The target is a DUF4313 domain-containing protein from Bacteroidales: MIMAKKVIKVGGCKFILLRWRDKWVFPLISYYLSGKDSPIYFALFSWNLKEGKFVRETTVTINFPKKPRGFCCQFVDTQNNGSSIIDWLVDNGFGLETKRSVTSGLTSYPEFYFVGGVNFHKYRRFCDDHPEISKFLRI

The starting nanobody, numbered sequentially along its chain: QLQLVESGGGLVQAGGSLRLSCTASGSTGSMGWFRQGPGKEREFVASISSDGSDTYYVDSVKGRFTISRDNAKNTLYLQMNSLKSEDTAVYYCAAGPAGLDYGLYHWGKGTRVTVSS

Predicted structure:
């Protein structure tokens, strides 16, 4: 499958956007403070021309800092994003589902192995190398 | 712009104690301590939720270090007891924006801790 890409330039940096639903999004990869071993944070942002800011469209991950998870894995918020977000992650090269999950209340959240994904490493390195991205985020 | 200022580092003999402080210029979400030893990558030490109810520690410091915060003073603390030479590092304070637990962290300049044998 050929992934659709769009490039925008903001603040001297080239952002490679991916197609998610009817939107062009930038995958922001970071980490939660809560929990051992730097739990992965993954969210999708779109560029808002009027504000000159990236606006968070959704948070892909959900963090359960007291629940066990596999090394370099994180849970995916399929409750808010639907199960199609797993397919989107796989299709865009962000990793693989592990077939494990965590239950919180009546909801089950699948575990995802991000470190095996080529695009995960590309965006993670981009985010690590460009801390000035924070200037362009609406929080 | 949120600013973080660490203090309390210094030279201490093994077995000794130090208390680090980090004062934020405004309200924050979760806060944490990281450290970078000589020739090593920055590593997680401890973190605390915005209301102080949850704390997390790397295994090598659990039972020796205590993280706490005073939100009225916008100040984060790290009480370090039973210090070992492997705790020698520059210690960095990190904070997320109010209401957020994830890391586009603001970082301090760091405070140096040297543990001599």
């Amino acid at each position: 499958m050929i992934m659709a890409k769009k490039v925008i330039k903001v603040g001297g940096c080239k952002f490679i956007l991916l197609r998610w639903r009817d939107k062009w999004v930038f995958p922001l990869i970071s980490y939660y403070l809560s929990g051992k071993d730097s739990p992965i944070y993954f969210a999708l942002f779109s560029w808002n021309l009027k504000e000159g800011k990236f606006v968070r469209e959704t948070t892909v991950t959900i963090n359960f800092p007291k629940k066990p998870r596999g090394f370099c894995c994180q849970f995916v918020d399929t409750q808010n994003n639907g199960s199609s977000i797993i397919d989107w992650l796989v299709d865009n090269g962000f990793g693989l589902e592990t077939k494990r999950s965590v239950t919180s209340g009546l909801t089950s959240y699948p575990e995802f192995y991000f470190v095996g994904g080529v695009n995960f490493h590309k965006y993670r390195r981009f985010c690590d190398d460009h801390p000035e991205i924070s200037k362009f985020l609406r929080i | 712009q949120l600013q973080l200022v660490e203090s309390g580092g210094g030279l201490v003999q093994a077995g000794g104690s130090l208390r680090l402080s980090c004062t934020a210029s405004g309200s924050t979400g979760s806060m944490g301590w990281f450290r970078q030893g000589p020739g090593k990558e920055r590593e997680f030490v401890a973190s605390i939720s915005s209301d102080g109810s949850d704390t997390y520690y790397v295994d090598s410091v659990k039972g020796r270090f205590t993280i706490s915060r005073d939100n009225a003073k916008n100040t984060l603390y790290l009480q370090m007891n039973s210090l070992k030479s492997e705790d020698t590092a520059v210690y960095y304070c990190a904070a997320g924006p109010a209401g957020l637990d994830y890391g586009l962290y603001h970082w301090g300049k760091g405070t140096r801790v040297t543990v001599s044998s």

All structures and outcomes described here are computed predictions that have not been verified by measurement.

The first trial made the substitution L104→I in the binder's CDR3 loop, where leucine had rested against target L28. Interaction with the target was predicted to be favoured, and the variant became the working design. I104 lay against target L33, and its backbone hydrogen-bonded to target S30 and the backbone of Y31. The β-branched side chain may have encouraged an extended conformation suited to pairing with that strand.

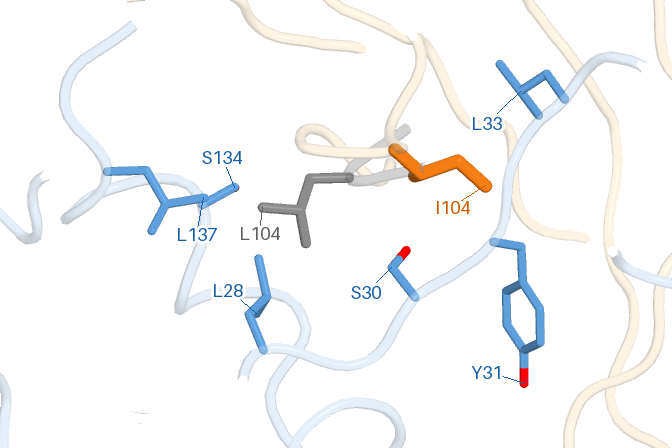
L104→I, with the old side chain in gray, the new one in orange and target residues, including L28, S30, Y31 and L33, in blue. The close-ups each come from a single predicted structure, whose polar contacts are dashed; only those that persist from model to model count as bonds in the text.

Trial 2 tested M31→V at a binder residue that only grazed target L33. The variant was expected to bind about as tightly and was not kept. Valine made the same marginal contact, suggesting that methionine's length contributed little.

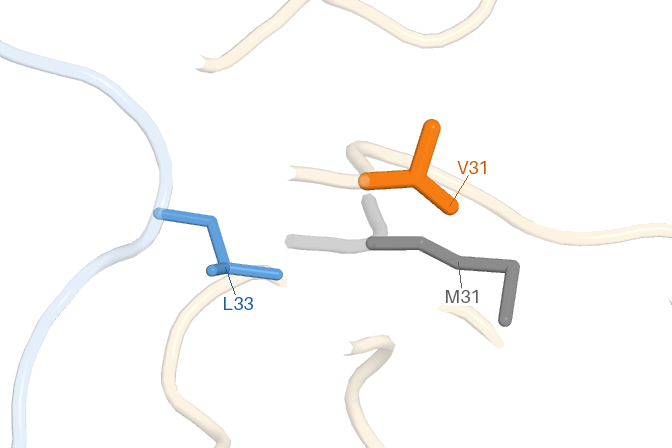
M31→V beside target L33.

Trial 3 introduced S47→R. The binder's serine had sat against target L33 and hydrogen-bonded to its backbone. The computed outcome was a loss, and serine stayed. The variant could not be placed reliably on the target, but arginine was plausibly too long for so close an approach.

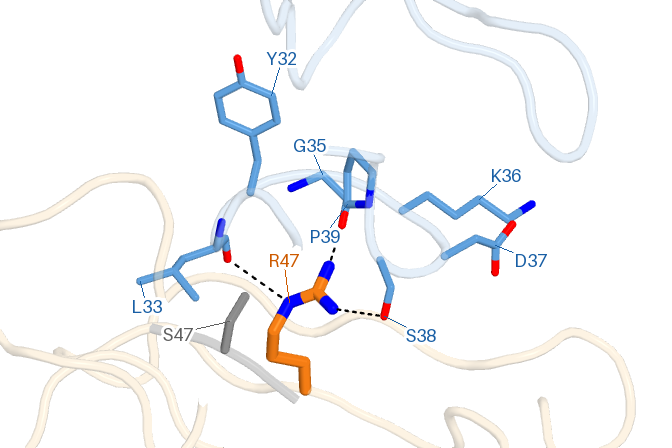
S47→R near target Y32, L33, G35 and K36.

Trial 4 made Y105→L. In the working design, this tyrosine touched target L28, Y41, F45 and L137 and hydrogen-bonded to Y41. The predicted verdict was an improved binder, and the substitution was carried forward. Leucine retained only the L137 contact, so the contacts did not explain the gain. A smaller hydrophobic group may have been easier to accommodate.

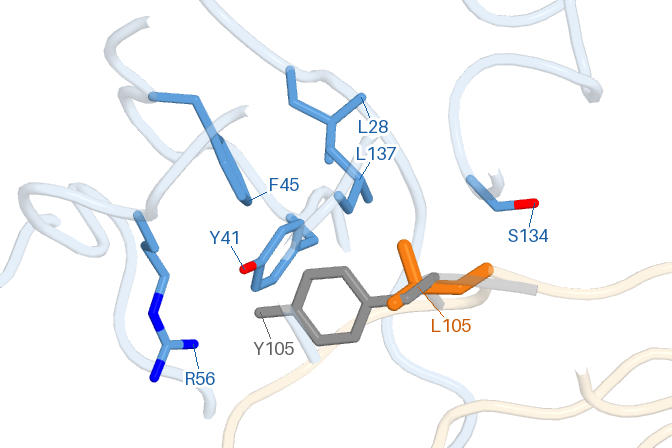
Y105→L among target L28, Y41, F45 and L137.

In trial 5, D54→W replaced the binder's salt-bridge partner for target K66. Interaction was predicted to be strongly disfavoured, and aspartate was retained. Tryptophan lay on target L33 and S34, while binder I104 lost its backbone bonds to the target strand. The new contacts apparently could not repay the loss of those bonds and the charge pair.

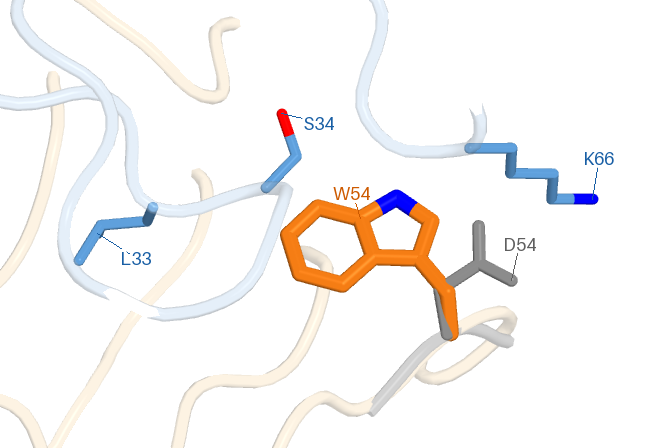
D54→W with target L33, S34 and K66.

Trial 6 tested Y102→S, removing a binder ring that leaned on target R56. The variant was expected to bind more tightly and became the working design. Serine only brushed target Y32 and Y41, but its neighbours rearranged. Binder G103 took over the bond to target S30, I104 left target Y31 and L33 for Y41, and binder E41 gained a salt bridge with target R124. The benefit probably came from this resettling.

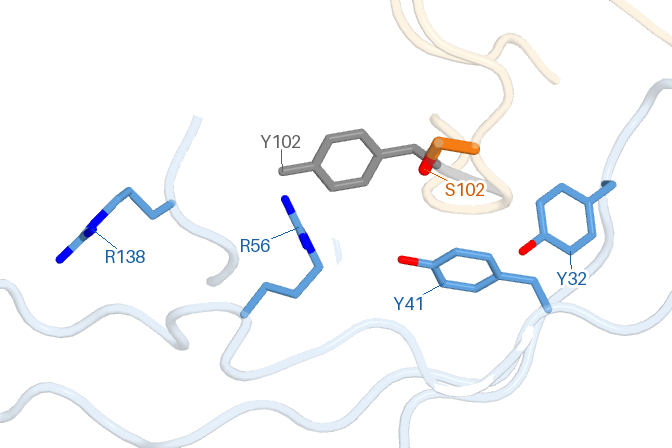
Y102→S near target Y32, Y41 and R56.

Trial 7 made G32→A at a binder position just within reach of target L33. Modelled engagement was essentially unchanged, and glycine stayed. The added methyl group settled against L33, apparently too small a gain to matter.

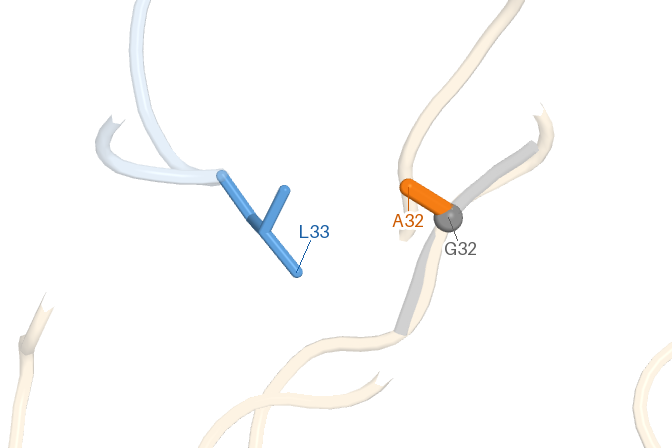
G32→A beside target L33.

Trial 8 introduced S102→E, where the binder's serine lightly touched target Y32 and Y41. The prediction was an impaired binder, so serine was kept. Glutamate grazed only Y32 and formed no salt bridge. Together with the tyrosine result, this suggested that the position suits a small residue.

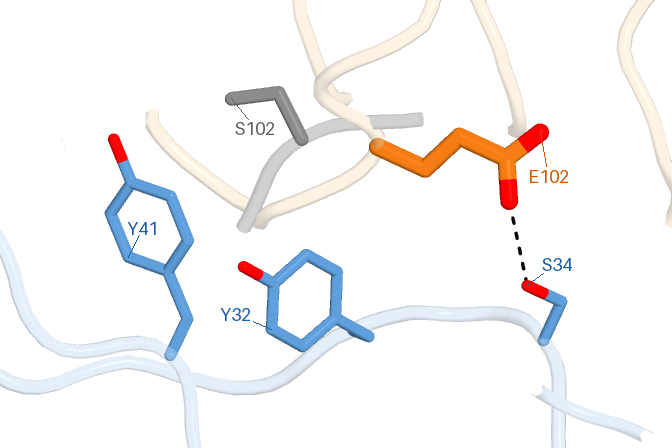
S102→E near target Y32, S34 and Y41.

Trial 9 tested D101→T. The binder's aspartate had rested on target Y32 and hydrogen-bonded to S34 and N63. Interaction was predicted to be heavily disfavoured, and the substitution was dropped. Threonine held no lasting contact, probably because its short, branched side chain could not bridge the two polar partners as a carboxylate could.

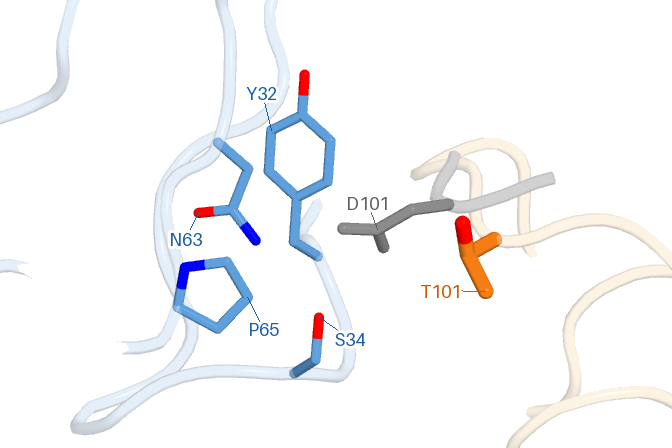
D101→T with target Y32, S34 and N63.

In trial 10, L100→K changed a binder residue with no consistent target contact. The variant was expected to bind about as tightly and was not adopted. Lysine found no partner either, as would fit a side chain pointing away from the interface.

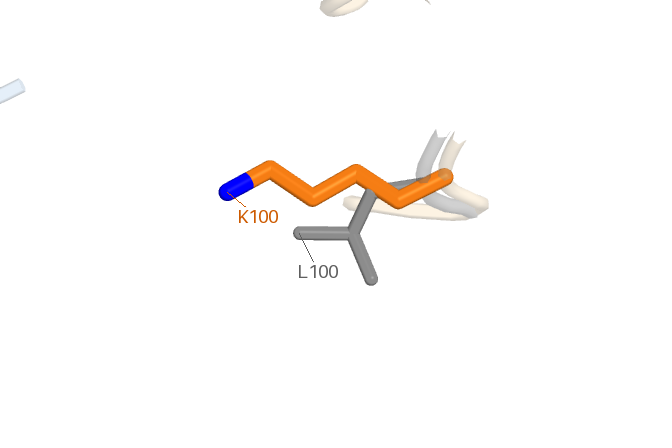
L100→K, with no target residue close enough to be drawn.

Trial 11 made D101→Y, again replacing the binder's link to target Y32, S34 and N63. The computed outcome was a large loss, and aspartate stayed. Tyrosine made no stable contact, and its ring was probably a poor fit for a site suited to a compact hydrogen-bond acceptor.

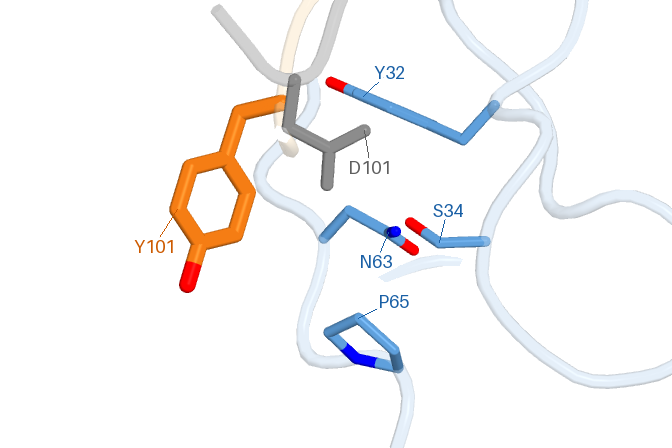
D101→Y with target Y32, S34 and N63.

Trial 12 tested D101→N, exchanging the same hydrogen-bonding carboxylate for an amide. The predicted verdict was a weaker binder, which was set aside, though the loss was smaller than with threonine or tyrosine. Asparagine skimmed target Y32 and Y41 and kept neither hydrogen bond. Because it nearly matches aspartate in shape, the charge or the paired acceptor oxygens seemed to matter.

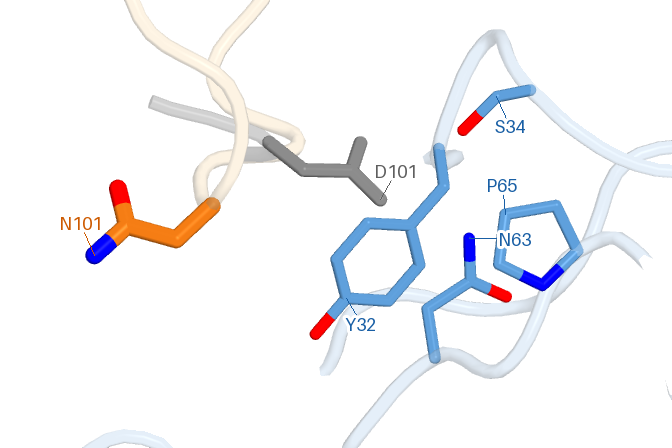
D101→N with target Y32, S34 and N63.

Trial 13 introduced S47→M at the binder serine bonded to the backbone of target L33. Interaction was predicted to be strongly disfavoured, and serine remained. As with arginine, no dependable binding arrangement emerged. That both a charged and a nonpolar long side chain did poorly pointed to excess size or the missing hydroxyl.

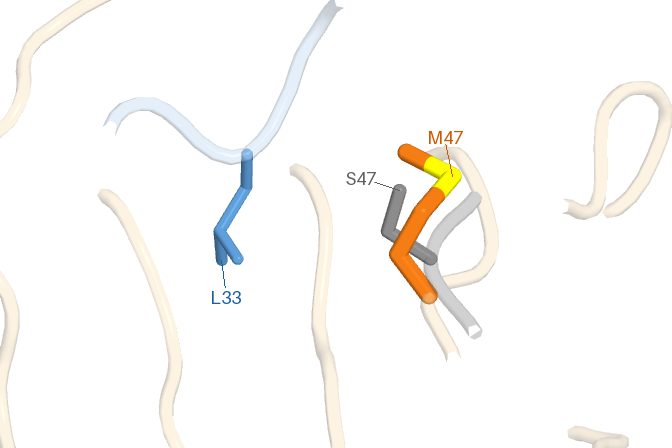
S47→M beside target L33.

Trial 14 made G103→E, where the binder's backbone hydrogen-bonded to target S30. The variant was expected to bind far less tightly and was discarded. Glutamate reached target Y32 and Y41 and formed a salt bridge with R56, but the binder shifted, separating its F34 from target L33 and its D54 from target K66. The local gains seemed to come at the expense of the wider fit.

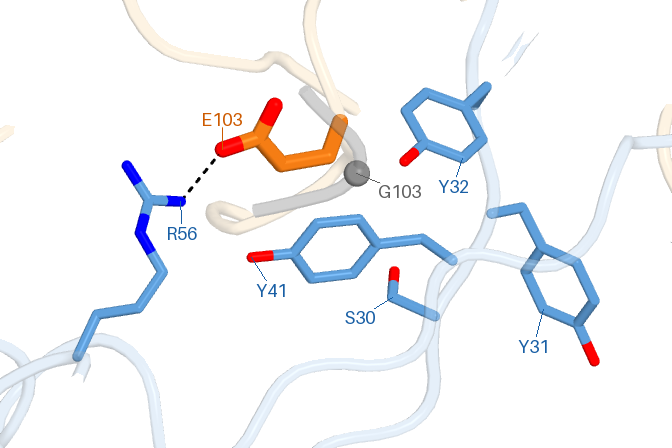
G103→E among target S30, Y32, Y41 and R56.

Trial 15 tested L105→D at a binder leucine that by then lay against target L33. Modelled engagement fell sharply, and leucine was retained. Aspartate scarcely reached target S134 and I139, while binder F34 lost target L33 and binder D101 lost its bond to target S34. A charge was probably unwelcome in this hydrophobic contact.

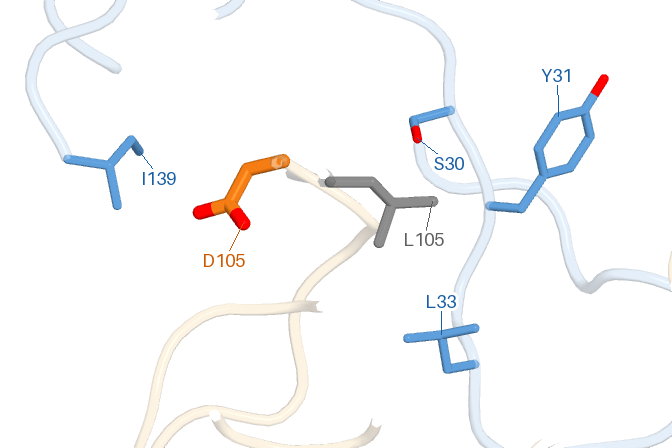
L105→D near target Y31, L33 and I139.

In trial 16, M31→H altered the binder methionine that grazed target L33. The prediction was a severely impaired binder, and methionine stayed. Histidine touched L33 just as lightly, yet the binder moved, losing the contacts of its F34 with target L33 and its D54 with target K66. Since valine was tolerated, the polar ring may have disturbed the binder's own packing.

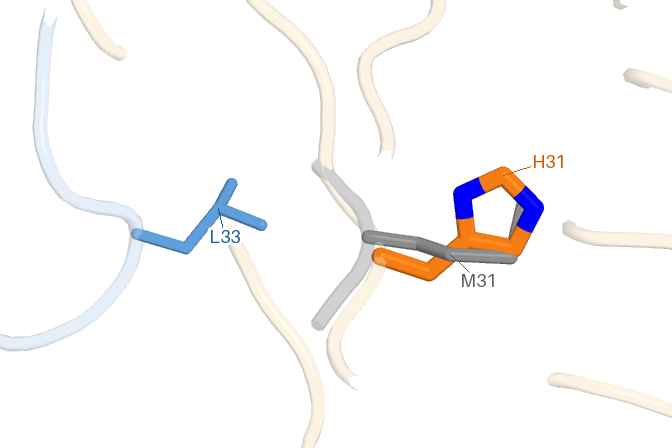
M31→H beside target L33.

Trial 17 introduced G103→L at the binder glycine bonded to target S30. Interaction was predicted to be greatly disfavoured, and glycine was kept. Leucine met target Y41, but the binder was displaced, and its E41 and D101 lost their links to target R124 and N63, respectively. Two unlike side chains had now shifted the complex, suggesting a need for glycine's size or backbone freedom.

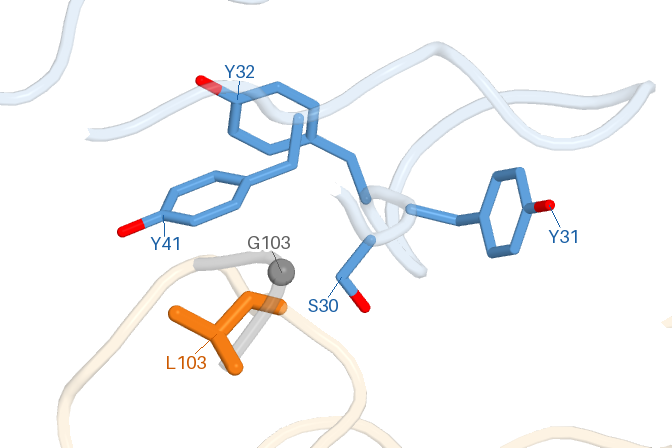
G103→L among target S30, Y31, Y32 and Y41.

Trial 18 made L105→P, replacing the binder leucine resting on target L33. The variant was expected to bind much less tightly and was not kept. Proline still touched L33 and contacts appeared elsewhere, but binder S47 no longer nestled against L33 and binder D101 lost its bond to target N63. Proline's constrained backbone may have distorted the loop.

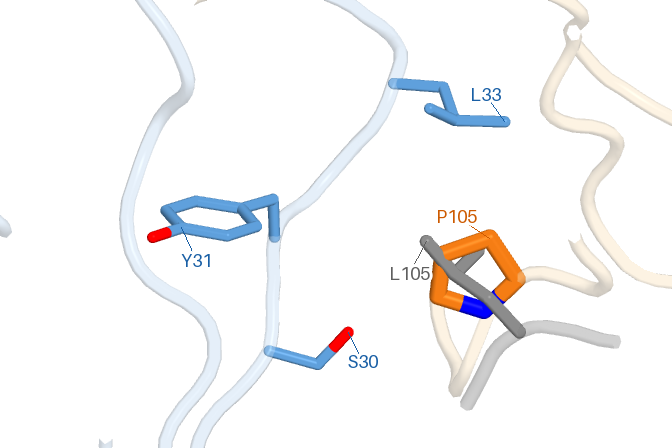
L105→P near target S30, Y31 and L33.

The best design combined L104→I, Y105→L and Y102→S, and was predicted to be a far better binder than the start, with a confidently modelled interface: QLQLVESGGGLVQAGGSLRLSCTASGSTGSMGWFRQGPGKEREFVASISSDGSDTYYVDSVKGRFTISRDNAKNTLYLQMNSLKSEDTAVYYCAAGPAGLDSGILHWGKGTRVTVSS

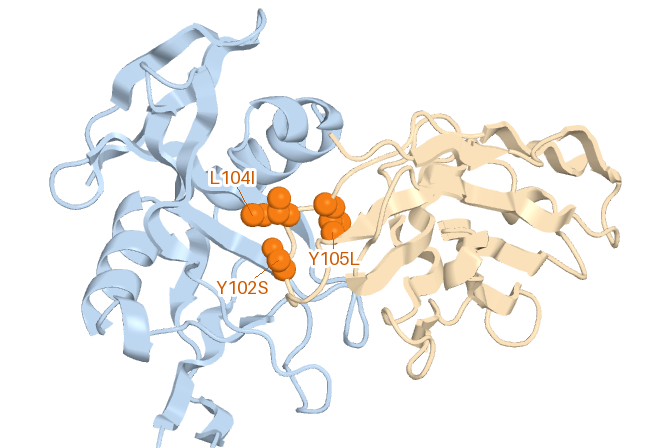
The final complex, with the target in pale blue, the binder in pale orange and the side chains changed from the start as orange spheres.

Overall, the predictions favoured a binder that surrounded target L33, here with its S30, F34, S47 and L105, and laid CDR3 against the adjoining strand. The preferred polar anchors on the binder were a small serine at 47 for the backbone of target L33, aspartate at 101 for target S34 and N63, and aspartate at 54 for target K66. Within CDR3, the preferences were a small residue at 102, glycine at 103, isoleucine at 104 against target Y41 and F45, and a medium-sized aliphatic leucine at 105. Binder E41 formed salt bridges with target R124 and R125, and binder R42 with target D128. Binder Y56 rested on target S34 and G35, and binder W107 on target P131, though none of these four positions was varied.

The predictions disfavoured long side chains at binder position 47, tryptophan at 54, every replacement tried at 101 and 103, glutamate at 102, aspartate or proline at 105, and histidine at 31. M31→V, G32→A and L100→K made little difference. New contacts were a poor trade whenever they came with the loss of one of the polar anchors.